# Refining an antibody against a DNA repair methyltransferase

The antibody Fv studied here covers a patch of helices and loops on methylated-DNA--[protein]-cysteine S-methyltransferase from Methanosarcinaceae. The patch is rich in glutamate and aspartate, with basic and hydrophobic side chains among them.

Target sequence: MSTVRIDLLCQDFVKYISGRKRDFSEYDLDLSHLTEFEQMVLNETREIPYGETITYSELAKRIKKPRASQAVGKVLSKNPYPIVIPCHRVVSKSGLGGFGGGFNPQKLEEKKKLIELEKNYKKDKI

Starting design: VH: QVQLVQSGAEVKKPGASVKVSCKAFGYNFTKHYIHWVRQAPGQGLEWVGWINPKFGLDRYAQKFQGRVTMTRDTSISTAYMELSRLRSDDTAVYYCARIVKRYGLRDVSWGQGTMVTVSS VL: DIQMTQSPSSVSASVGDRVTIACQASQYIHYKLNWYQQRPGKAPQLLIYAADRLRSGVPSRFSGSGSGTDFTLTINSLQPEDFATYYCQQKNSYPFTFGGGTKLEIK

Modelled complex:
């Protein structure tokens, strides 16, 4: 069971990097060691469609904590499953926001590349 | 066997509210979203919204925002949909549906439907 | 909202016929399209998800195709139990809108 899932996940990562659309929301993730708030943030992030983005404040609103956008950002900066939990799809109103636990230029460029990868796939025929 | 059993038919007057229940059997209630879909007599299907039973988080179609509330009681594995300020065009069969979303496997399990009639 | 347009709205056919039902989205939805069958007086049942993947237990005479905005459900060699109404539904963007339905009637 777990070996088959690992093989499928690796295949999906390869396809994703190549610019193919993949839906990682079907993979079961064990988030039980996280707080309820952290679990809500990460699970709601998994609902953001491929090729779309939302703001930190909109995500906070969706989990019924509309004043918690900064706390949402902190949870996403510690995301244990990048790409599978698509934190790169959450952006600030004025720009990309953070990625990978910070705002350094290299990590922000990676976030931009992931957003553009998904945006360009959205324009291609399957 | 997965089964969703809904509350019985309701007859309501315009302006009233209705609360439809959907009791789940045969699976871990908090593992899967419950969607609500309605169908007016002789008409097509219309998505109303969903609830995440684990956290009580919800999403509604914009046309129902402000009139619909989806809740759940995890202790009795039951989801609820309440629709307020009823109008005659809210007359429909209301279905709950469990969506299974696993890699390589998708399924939808439906309740039997609840007829809500809004008449003066 | 993404509008889903089904055609035809109804079709008459005989047992053994091949029937094709079209569904068009007003915006690009990738492959995020489901097909449902609804028999009179019953809840809908999932036939096809992700445009072309059969739900477990659905007969192989059903097939789906398409991506982007144009999708097709095909039923090969109609059986008596296939006379029902068919709906497409997009699952790309909220709200998850359905097509208007195609009623398949016995000729």
């Amino acid at each position: 069971m777990s070996t088959v899932r690992i093989d499928l996940l690796c295949q999906d990562f390869v396809k994703y990097i190549s610019g193919r659309k993949r839906d990682f929301s079907e993979y079961d993730l064990d988030l039980s060691h996280l707080t309820e708030f952290e679990q809500m943030v990460l699970n709601e992030t998994r609902e953001i469609p491929y090729g779309e983005t939302i703001t930190y404040s909109e995500l906070a609103k969706r989990i019924k904590k509309p004043r918690a956008s900064q706390a949402v950002g902190k949870v996403l900066s510690k995301n244990p499953y990048p790409i599978v939990i698509p934190c790169h799809r959450v952006v600030s109103k004025s720009g990309l926001g953070g990625f990978g636990g910070g705002f350094n230029p290299q990590k922000l460029e990676e976030k931009k590349k992931l957003i553009e990868l998904e945006k360009n796939y959205k324009k291609d025929k399957i | 066997q997965v089964q969703l059993v809904q509350s019985g038919a309701e007859v309501k007057k315009p302006g009233a509210s209705v609360k439809v229940s959907c009791k789940a059997f045969g699976y871990n209630f908090t593992k899967h979203y419950i969607h609500w879909v309605r169908q007016a007599p002789g008409q097509g299907l219309e998505w109303v919204g969903w609830i995440n039973p684990k956290f009580g988080l919800d999403r509604y179609a914009q046309k129902f925002q402000g009139r619909v509330t989806m809740t759940r009681d995890t202790s009795i594995s039951t989801a609820y949909m309440e629709l307020s300020r009823l109008r005659s065009d809210d007359t429909a069969v209301y279905y709950c549906a469990r969506i299974v979303k696993r890699y390589g496997l998708r399924d939808v399990s439906w309740g039997q439907g609840t007829m809500v009639t809004v008449s003066s | 909202d993404i509008q889903m347009t089904q055609s035809p709205s109804s079709v008459s056919a005989s047992v053994g016929d091949r029937v094709t039902i079209a569904c068009q989205a007003s915006q690009y939805i990738h492959y995020k399209l489901n097909w449902y069958q609804q028999r009179p007086g019953k809840a809908p049942q999932l036939l096809i998800y992700a445009a072309d993947r059969l739900r477990s237990g659905v007969p192989s005479r059903f097939s789906g195709s398409g991506s982007g905005t144009d999708f097709t459900l095909t039923i090969n060699s109609l059986q008596p139990e296939d006379f029902a109404t068919y709906y497409c539904q997009q699952k790309n963007s909220y709200p998850f809108t359905f097509g208007g339905g195609t009623k398949l009637e016995i000729k």

All structures are computed, as is every judgment of whether an edit strengthens, weakens or preserves binding; nothing is measured. Numbering runs sequentially along each chain, and binder residues are labelled heavy or light.

In the starting model, heavy Phe55 and Leu57 of CDR-H2 lie against target Met40, while heavy Asp58 and Arg59 form salt bridges with target Lys64 and Glu44, respectively. CDR-H3 covers the region around target Glu26 and Tyr27, and CDR-L1 sits beside target Lys21. Each variant is built on and compared with the template, meaning the best design so far.

## 1. Heavy Y103E + R106Y and light H30Y + K32H

The heavy Y103E + R106Y and light H30Y + K32H variant is compared with the starting template. Its predicted binding is worse.

In the template, heavy Tyr103 rests on target Leu8, Asp12 and Tyr27, and heavy Arg106 pairs with target Glu26. Light His30 touches target Lys21 and Tyr121, and light Lys32 sits near the like charge of that lysine. The variant cannot be placed reliably, so its contacts are unknown. Making CDR-H3 more negative beside an acidic surface may hurt, but no edit can be singled out. The template stays.

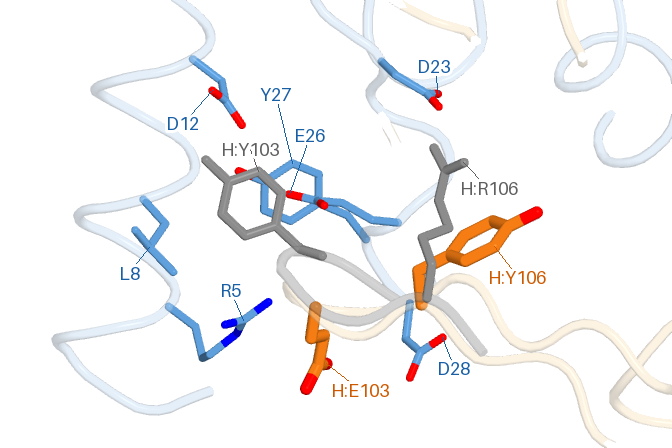
Heavy Y103E + R106Y near target Leu8, Asp12, Glu26 and Tyr27, with old side chains gray, new ones orange and target residues blue. Throughout, dashed lines are the polar contacts of just the one model drawn; the discussion ignores those that don't recur across predictions.

## 2. Light H30V

Consider light H30V, which is predicted to improve binding greatly.

Valine at this CDR-L1 position keeps histidine's contact with target Lys21 and gives up the one with target Tyr121. The backbone of light Tyr28 now hydrogen-bonds to target Lys21, as does light Asn92, and heavy Leu57 gains packing against target Glu44. A compact side chain may let the whole Fv settle into a better fit. This variant becomes the template.

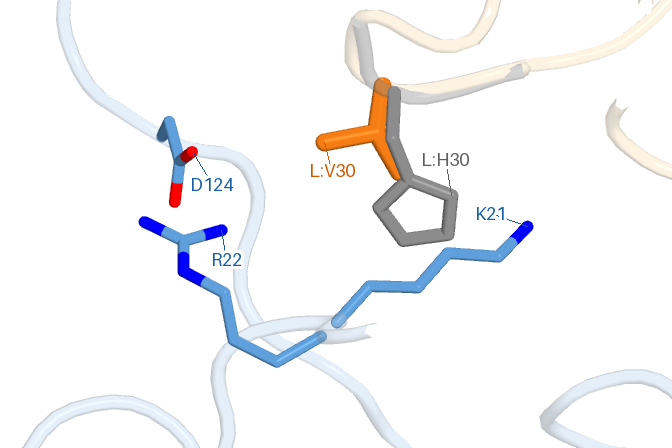
Light H30V beside target Lys21, Arg22 and Asp124, with the old binder laid onto the new pose.

## 3. Light K91Y

For the light K91Y variant, the computed verdict is no appreciable change.

The original lysine in CDR-L3 has no steady target contact, and tyrosine only grazes target Glu26. Some contacts fade elsewhere, including the hydrogen bond from light Asn92 to target Lys21. The position seems too peripheral for this swap to matter, and the lysine is retained.

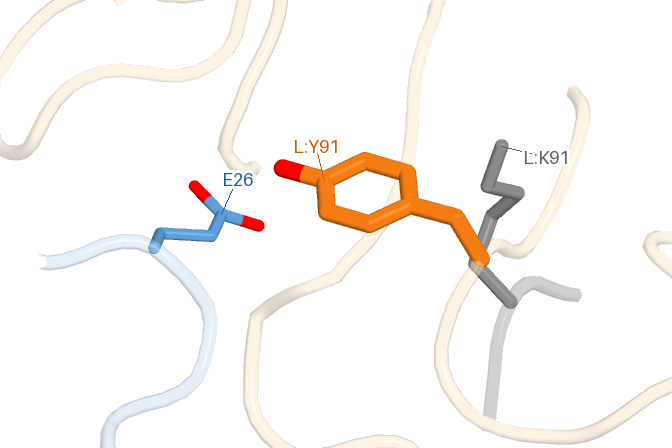
Light K91Y beside target Glu26.

## 4. Heavy R59H

The heavy R59H variant is expected to engage the target far less strongly than the template does.

Heavy Arg59 forms a salt bridge with target Glu44 and lies against target Arg62 despite their shared charge. Histidine loses the bridge and scarcely reaches that arginine. Being shorter and mostly neutral, it probably lacks both the reach and the charge this site favors. The edit is dropped.

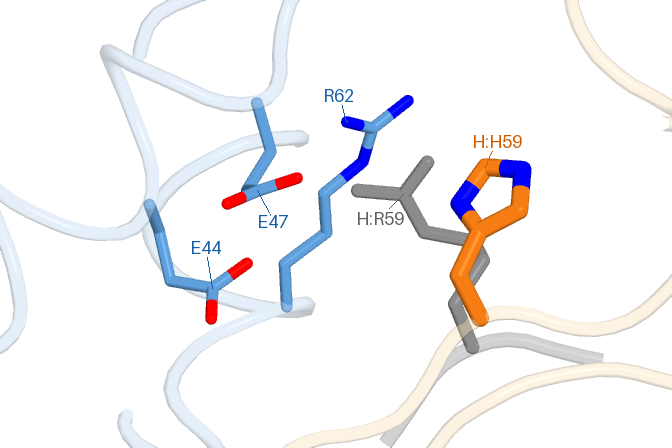
Heavy R59H with target Glu44, Glu47 and Arg62.

## 5. Heavy F55N + R59K + Y103F + R106N

The heavy F55N + R59K + Y103F + R106N variant is weighed against the template. Its modelled binding is far worse.

No dependable pose emerges. The edits remove the ring covering target Glu36, Gln39 and Met40, replace the arginines paired with target Glu44 and Glu26, and strip the hydroxyl from heavy Tyr103. Any of these could contribute, and none is carried forward.

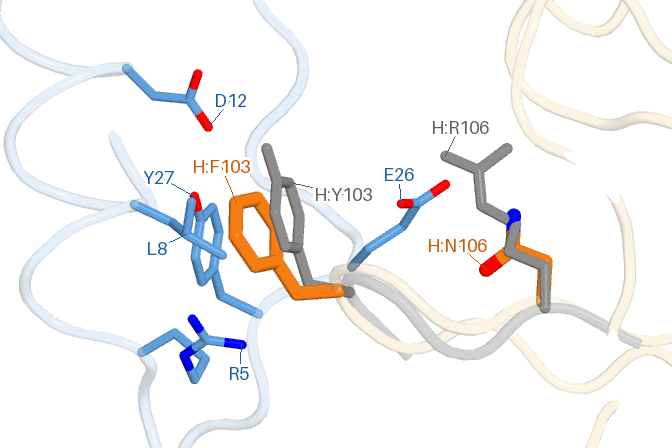
Heavy Y103F + R106N near target Leu8, Glu26 and Tyr27, with the variant laid onto the earlier design's pose.

## 6. Heavy Y103G

Take heavy Y103G, which tends to worsen predicted binding.

The template's tyrosine leans on target Leu8 and Tyr27 and shares a backbone hydrogen bond with target Glu26. Glycine offers only a backbone bond to target Asp28, and packing is also lost elsewhere, including between heavy Tyr33 and target Glu47. Removing the side chain probably leaves CDR-H3 more flexible and less well supported. The template is unchanged.

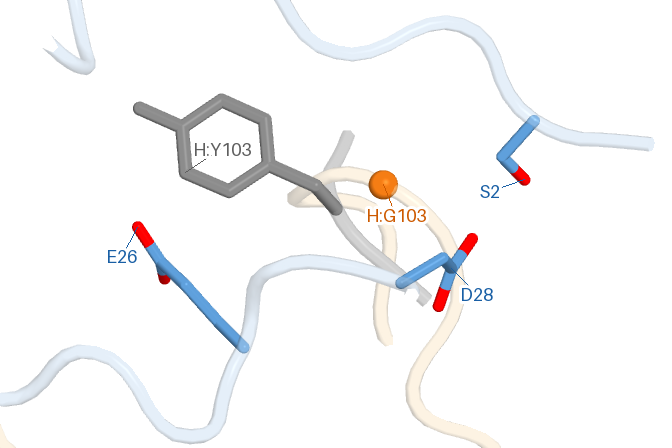
Heavy Y103G near target Glu26 and Asp28, with the old binder laid onto the new pose.

## 7. Heavy K101N

The computed verdict on heavy K101N is strongly detrimental.

Lysine at this CDR-H3 position lies along target Glu26, which the shorter, neutral asparagine hardly reaches. Heavy Tyr103 trades target Tyr27 for target Arg5, and CDR-H2 loses packing against target Glu44 and Arg62. A long, positive side chain here may help seat both loops on the acidic surface. The edit is not kept.

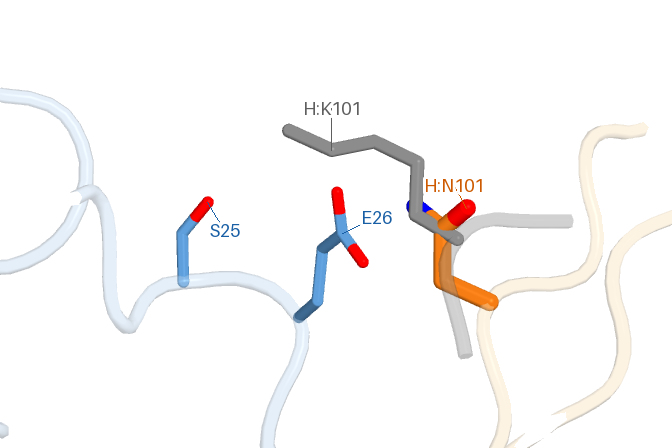
Heavy K101N beside target Ser25 and Glu26.

## 8. Heavy F55N + L57N + R102Q + Y103F

The heavy F55N + L57N + R102Q + Y103F variant is predicted to hold the target much more weakly than the template does.

In the template, heavy Phe55 and Leu57 cover target Met40 and its neighbors, heavy Arg102 pairs with target Asp28, and heavy Tyr103 contacts target Leu8 and Tyr27. The variant's placement is uncertain. Losing hydrophobic cover along with a salt bridge is a plausible cause, though the effects cannot be separated. The template stands.

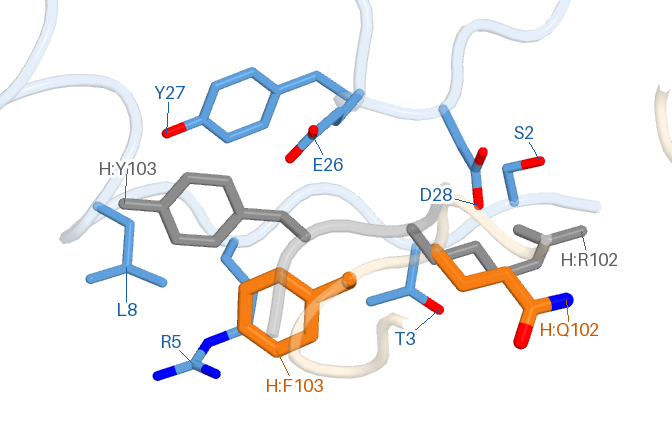
Heavy R102Q + Y103F near target Leu8, Tyr27 and Asp28, with the variant laid onto the earlier design's pose.

## 9. Heavy G56H + L57N + R106K and light Y94N

The heavy G56H + L57N + R106K and light Y94N variant is set against the template. Its computed binding is far worse.

Before the edits, the backbone of heavy Gly56 bonds to target Lys64, and heavy Leu57 nestles among target Met40, Glu44, Ile63 and Lys64. Heavy Arg106 pairs with target Glu26, and light Tyr94 hydrogen-bonds to target Glu47. Glycine permits unusual backbone angles, so its replacement could distort CDR-H2, but without a trustworthy pose this is only one possibility. The edits are discarded.

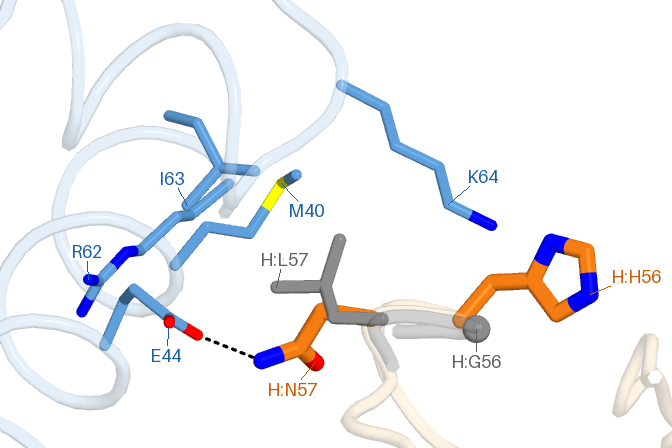
Heavy G56H + L57N with target Met40, Glu44, Ile63 and Lys64.

## 10. Heavy Y103N

Consider heavy Y103N, which is expected to weaken binding.

Like glycine, asparagine exchanges the contacts with target Leu8, Glu26 and Tyr27 for a backbone bond to target Asp28. Heavy Tyr33 again loses its packing against target Glu47. The repeated pattern suggests that small residues cannot span the gap that tyrosine fills. The template stays.

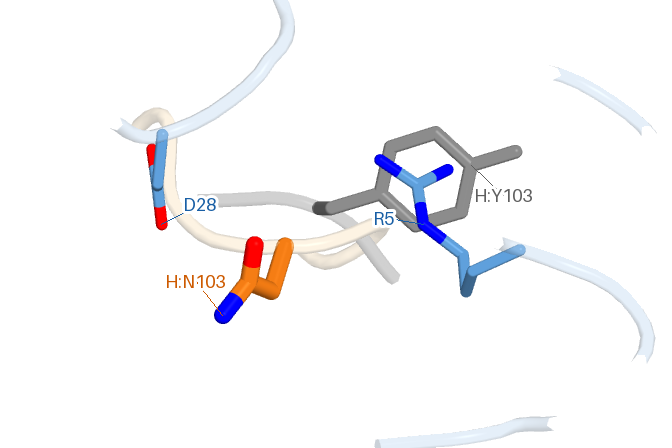
Heavy Y103N near target Arg5 and Asp28, with the old binder laid onto the new pose.

## 11. Heavy I99V + K101R + Y103R and light N92S

For the heavy I99V + K101R + Y103R and light N92S variant, the predicted effect is beneficial.

Heavy Arg101 keeps lysine's contact with target Glu26 and adds a salt bridge to target Glu47. Heavy Arg103 gives up target Leu8 but preserves the packing against target Tyr27 and the backbone bond to target Glu26, while gaining a salt bridge to target Asp12. Heavy position 99 makes no steady contact in either form. Light Ser92 loses asparagine's hydrogen bond to target Lys21 and only brushes the surface.

The new salt bridges are a reasonable explanation, although no variant isolates them. All four edits enter the template.

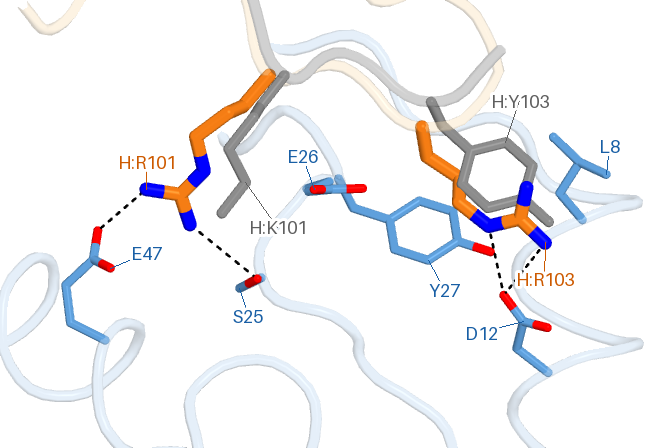
Heavy K101R + Y103R with target Asp12, Glu26, Tyr27 and Glu47.

## 12. Light V30E

The light V30E variant is modelled as engaging the target less strongly than the template does.

Glutamate touches target Lys21, as valine does, but forms no salt bridge with it. Light Tyr28 loses its backbone bond to that lysine, while heavy Phe55 gains contact with target Asn43. The longer, charged side chain may disturb the fit of CDR-L1, and opposite charges need not pair just because they are close. Valine remains.

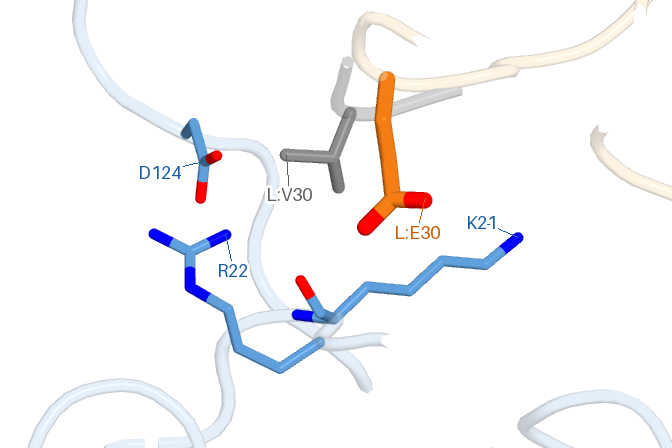
Light V30E beside target Lys21, Arg22 and Asp124.

## 13. Heavy F55V

The heavy F55V variant is compared with the template. Its predicted binding is far worse.

Phenylalanine spreads across target Glu36, Gln39 and Met40 on a helix, and with valine the complex can no longer be modelled with confidence. Since valine is also hydrophobic, the ring's size and flat face probably matter. Phenylalanine is retained.

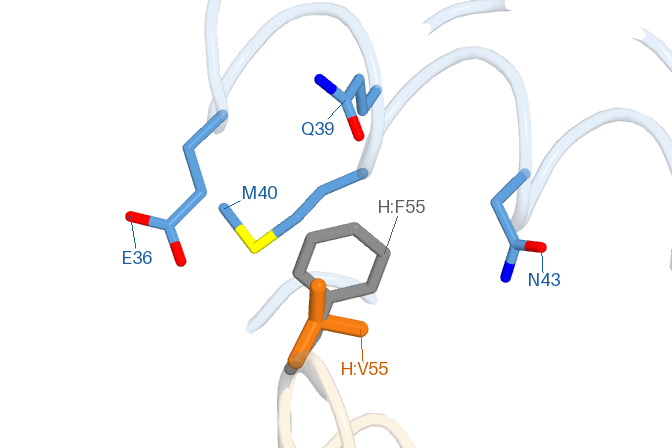
Heavy F55V near target Glu36, Gln39, Met40 and Asn43, with the variant laid onto the earlier design's pose.

## 14. Heavy Y33H + K54R + R59K + R103Q

Take heavy Y33H + K54R + R59K + R103Q, which sharply worsens computed binding.

Heavy His33 loses tyrosine's hydrogen bonds to target Asn43 and Glu47, and heavy Arg54 merely skims target Gln39, to which lysine bonds. Heavy Lys59 loses the bridge to target Glu44 yet stays near the positive target Arg62. Heavy Gln103 touches target Arg5 and Tyr27 but has no bridge to target Asp12. The cost cannot be divided among the edits, but preserving charge evidently need not preserve contacts. The template stands.

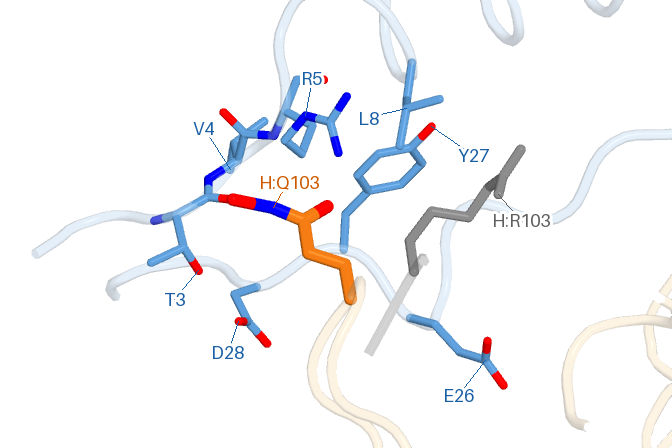
Heavy R103Q with target Arg5, Leu8, Glu26 and Tyr27.

## 15. Light Y31D

The computed verdict on light Y31D is beneficial.

Tyrosine at this CDR-L1 position rests against target Arg22, whereas aspartate makes no steady contact. The contacts do not explain the gain, though longer-range attraction to target Lys21 and Arg22 is conceivable. This variant becomes the template.

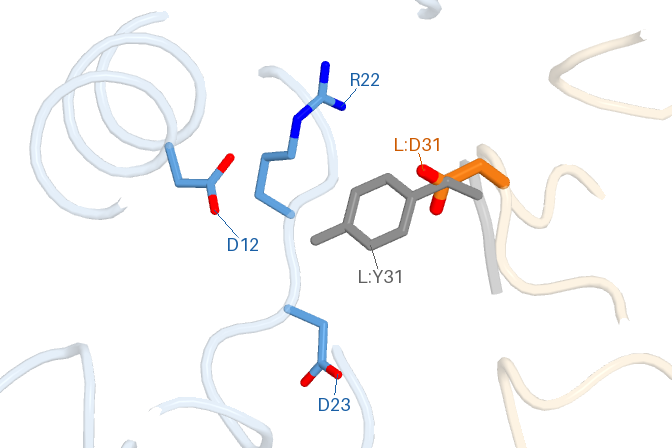
Light Y31D with target Asp12, Arg22 and Asp23.

## The resulting design

The best design carries heavy I99V + K101R + Y103R and light H30V + Y31D + N92S. It is predicted to bind far better than the start, and its interface is modelled with confidence.

Final design: VH: QVQLVQSGAEVKKPGASVKVSCKAFGYNFTKHYIHWVRQAPGQGLEWVGWINPKFGLDRYAQKFQGRVTMTRDTSISTAYMELSRLRSDDTAVYYCARVVRRRGLRDVSWGQGTMVTVSS VL: DIQMTQSPSSVSASVGDRVTIACQASQYIVDKLNWYQQRPGKAPQLLIYAADRLRSGVPSRFSGSGSGTDFTLTINSLQPEDFATYYCQQKSSYPFTFGGGTKLEIK

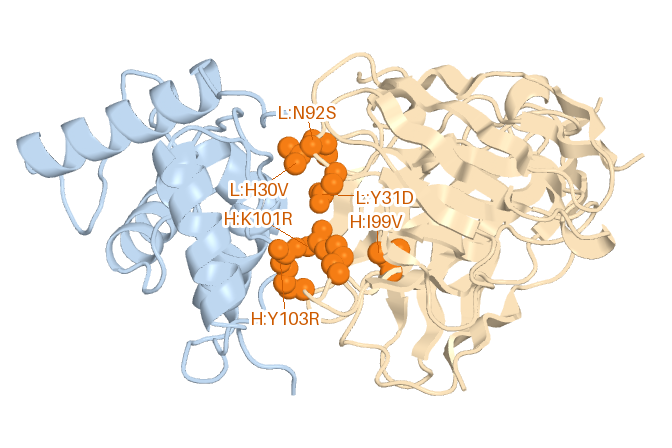
The whole final complex, with the target pale blue, the binder pale orange and side chains that differ from the start as orange spheres.

## What this target wants from a binder

In CDR-H2, the predictions favor a broad aromatic ring at heavy 55, over target Met40, and arginine at heavy 59, reaching target Glu44. Single edits support both. Heavy Tyr33, Lys54, Gly56 and Leu57 and light Tyr94 supply hydrogen bonds or packing and look worth keeping, although they are changed only in combinations.

In CDR-H3, the models favor long, positive side chains. Heavy Arg101, Arg102, Arg103 and Arg106 pair with target Glu47, Asp28, Asp12 and Glu26, respectively. In CDR-L1, they favor a compact valine at light 30, beside target Lys21, and, for less clear reasons, aspartate at light 31.

The predictions argue against shrinking heavy 55, 59, 101 or 103, placing glutamate at light 30, and replacing several established contacts with side chains that cannot reproduce them.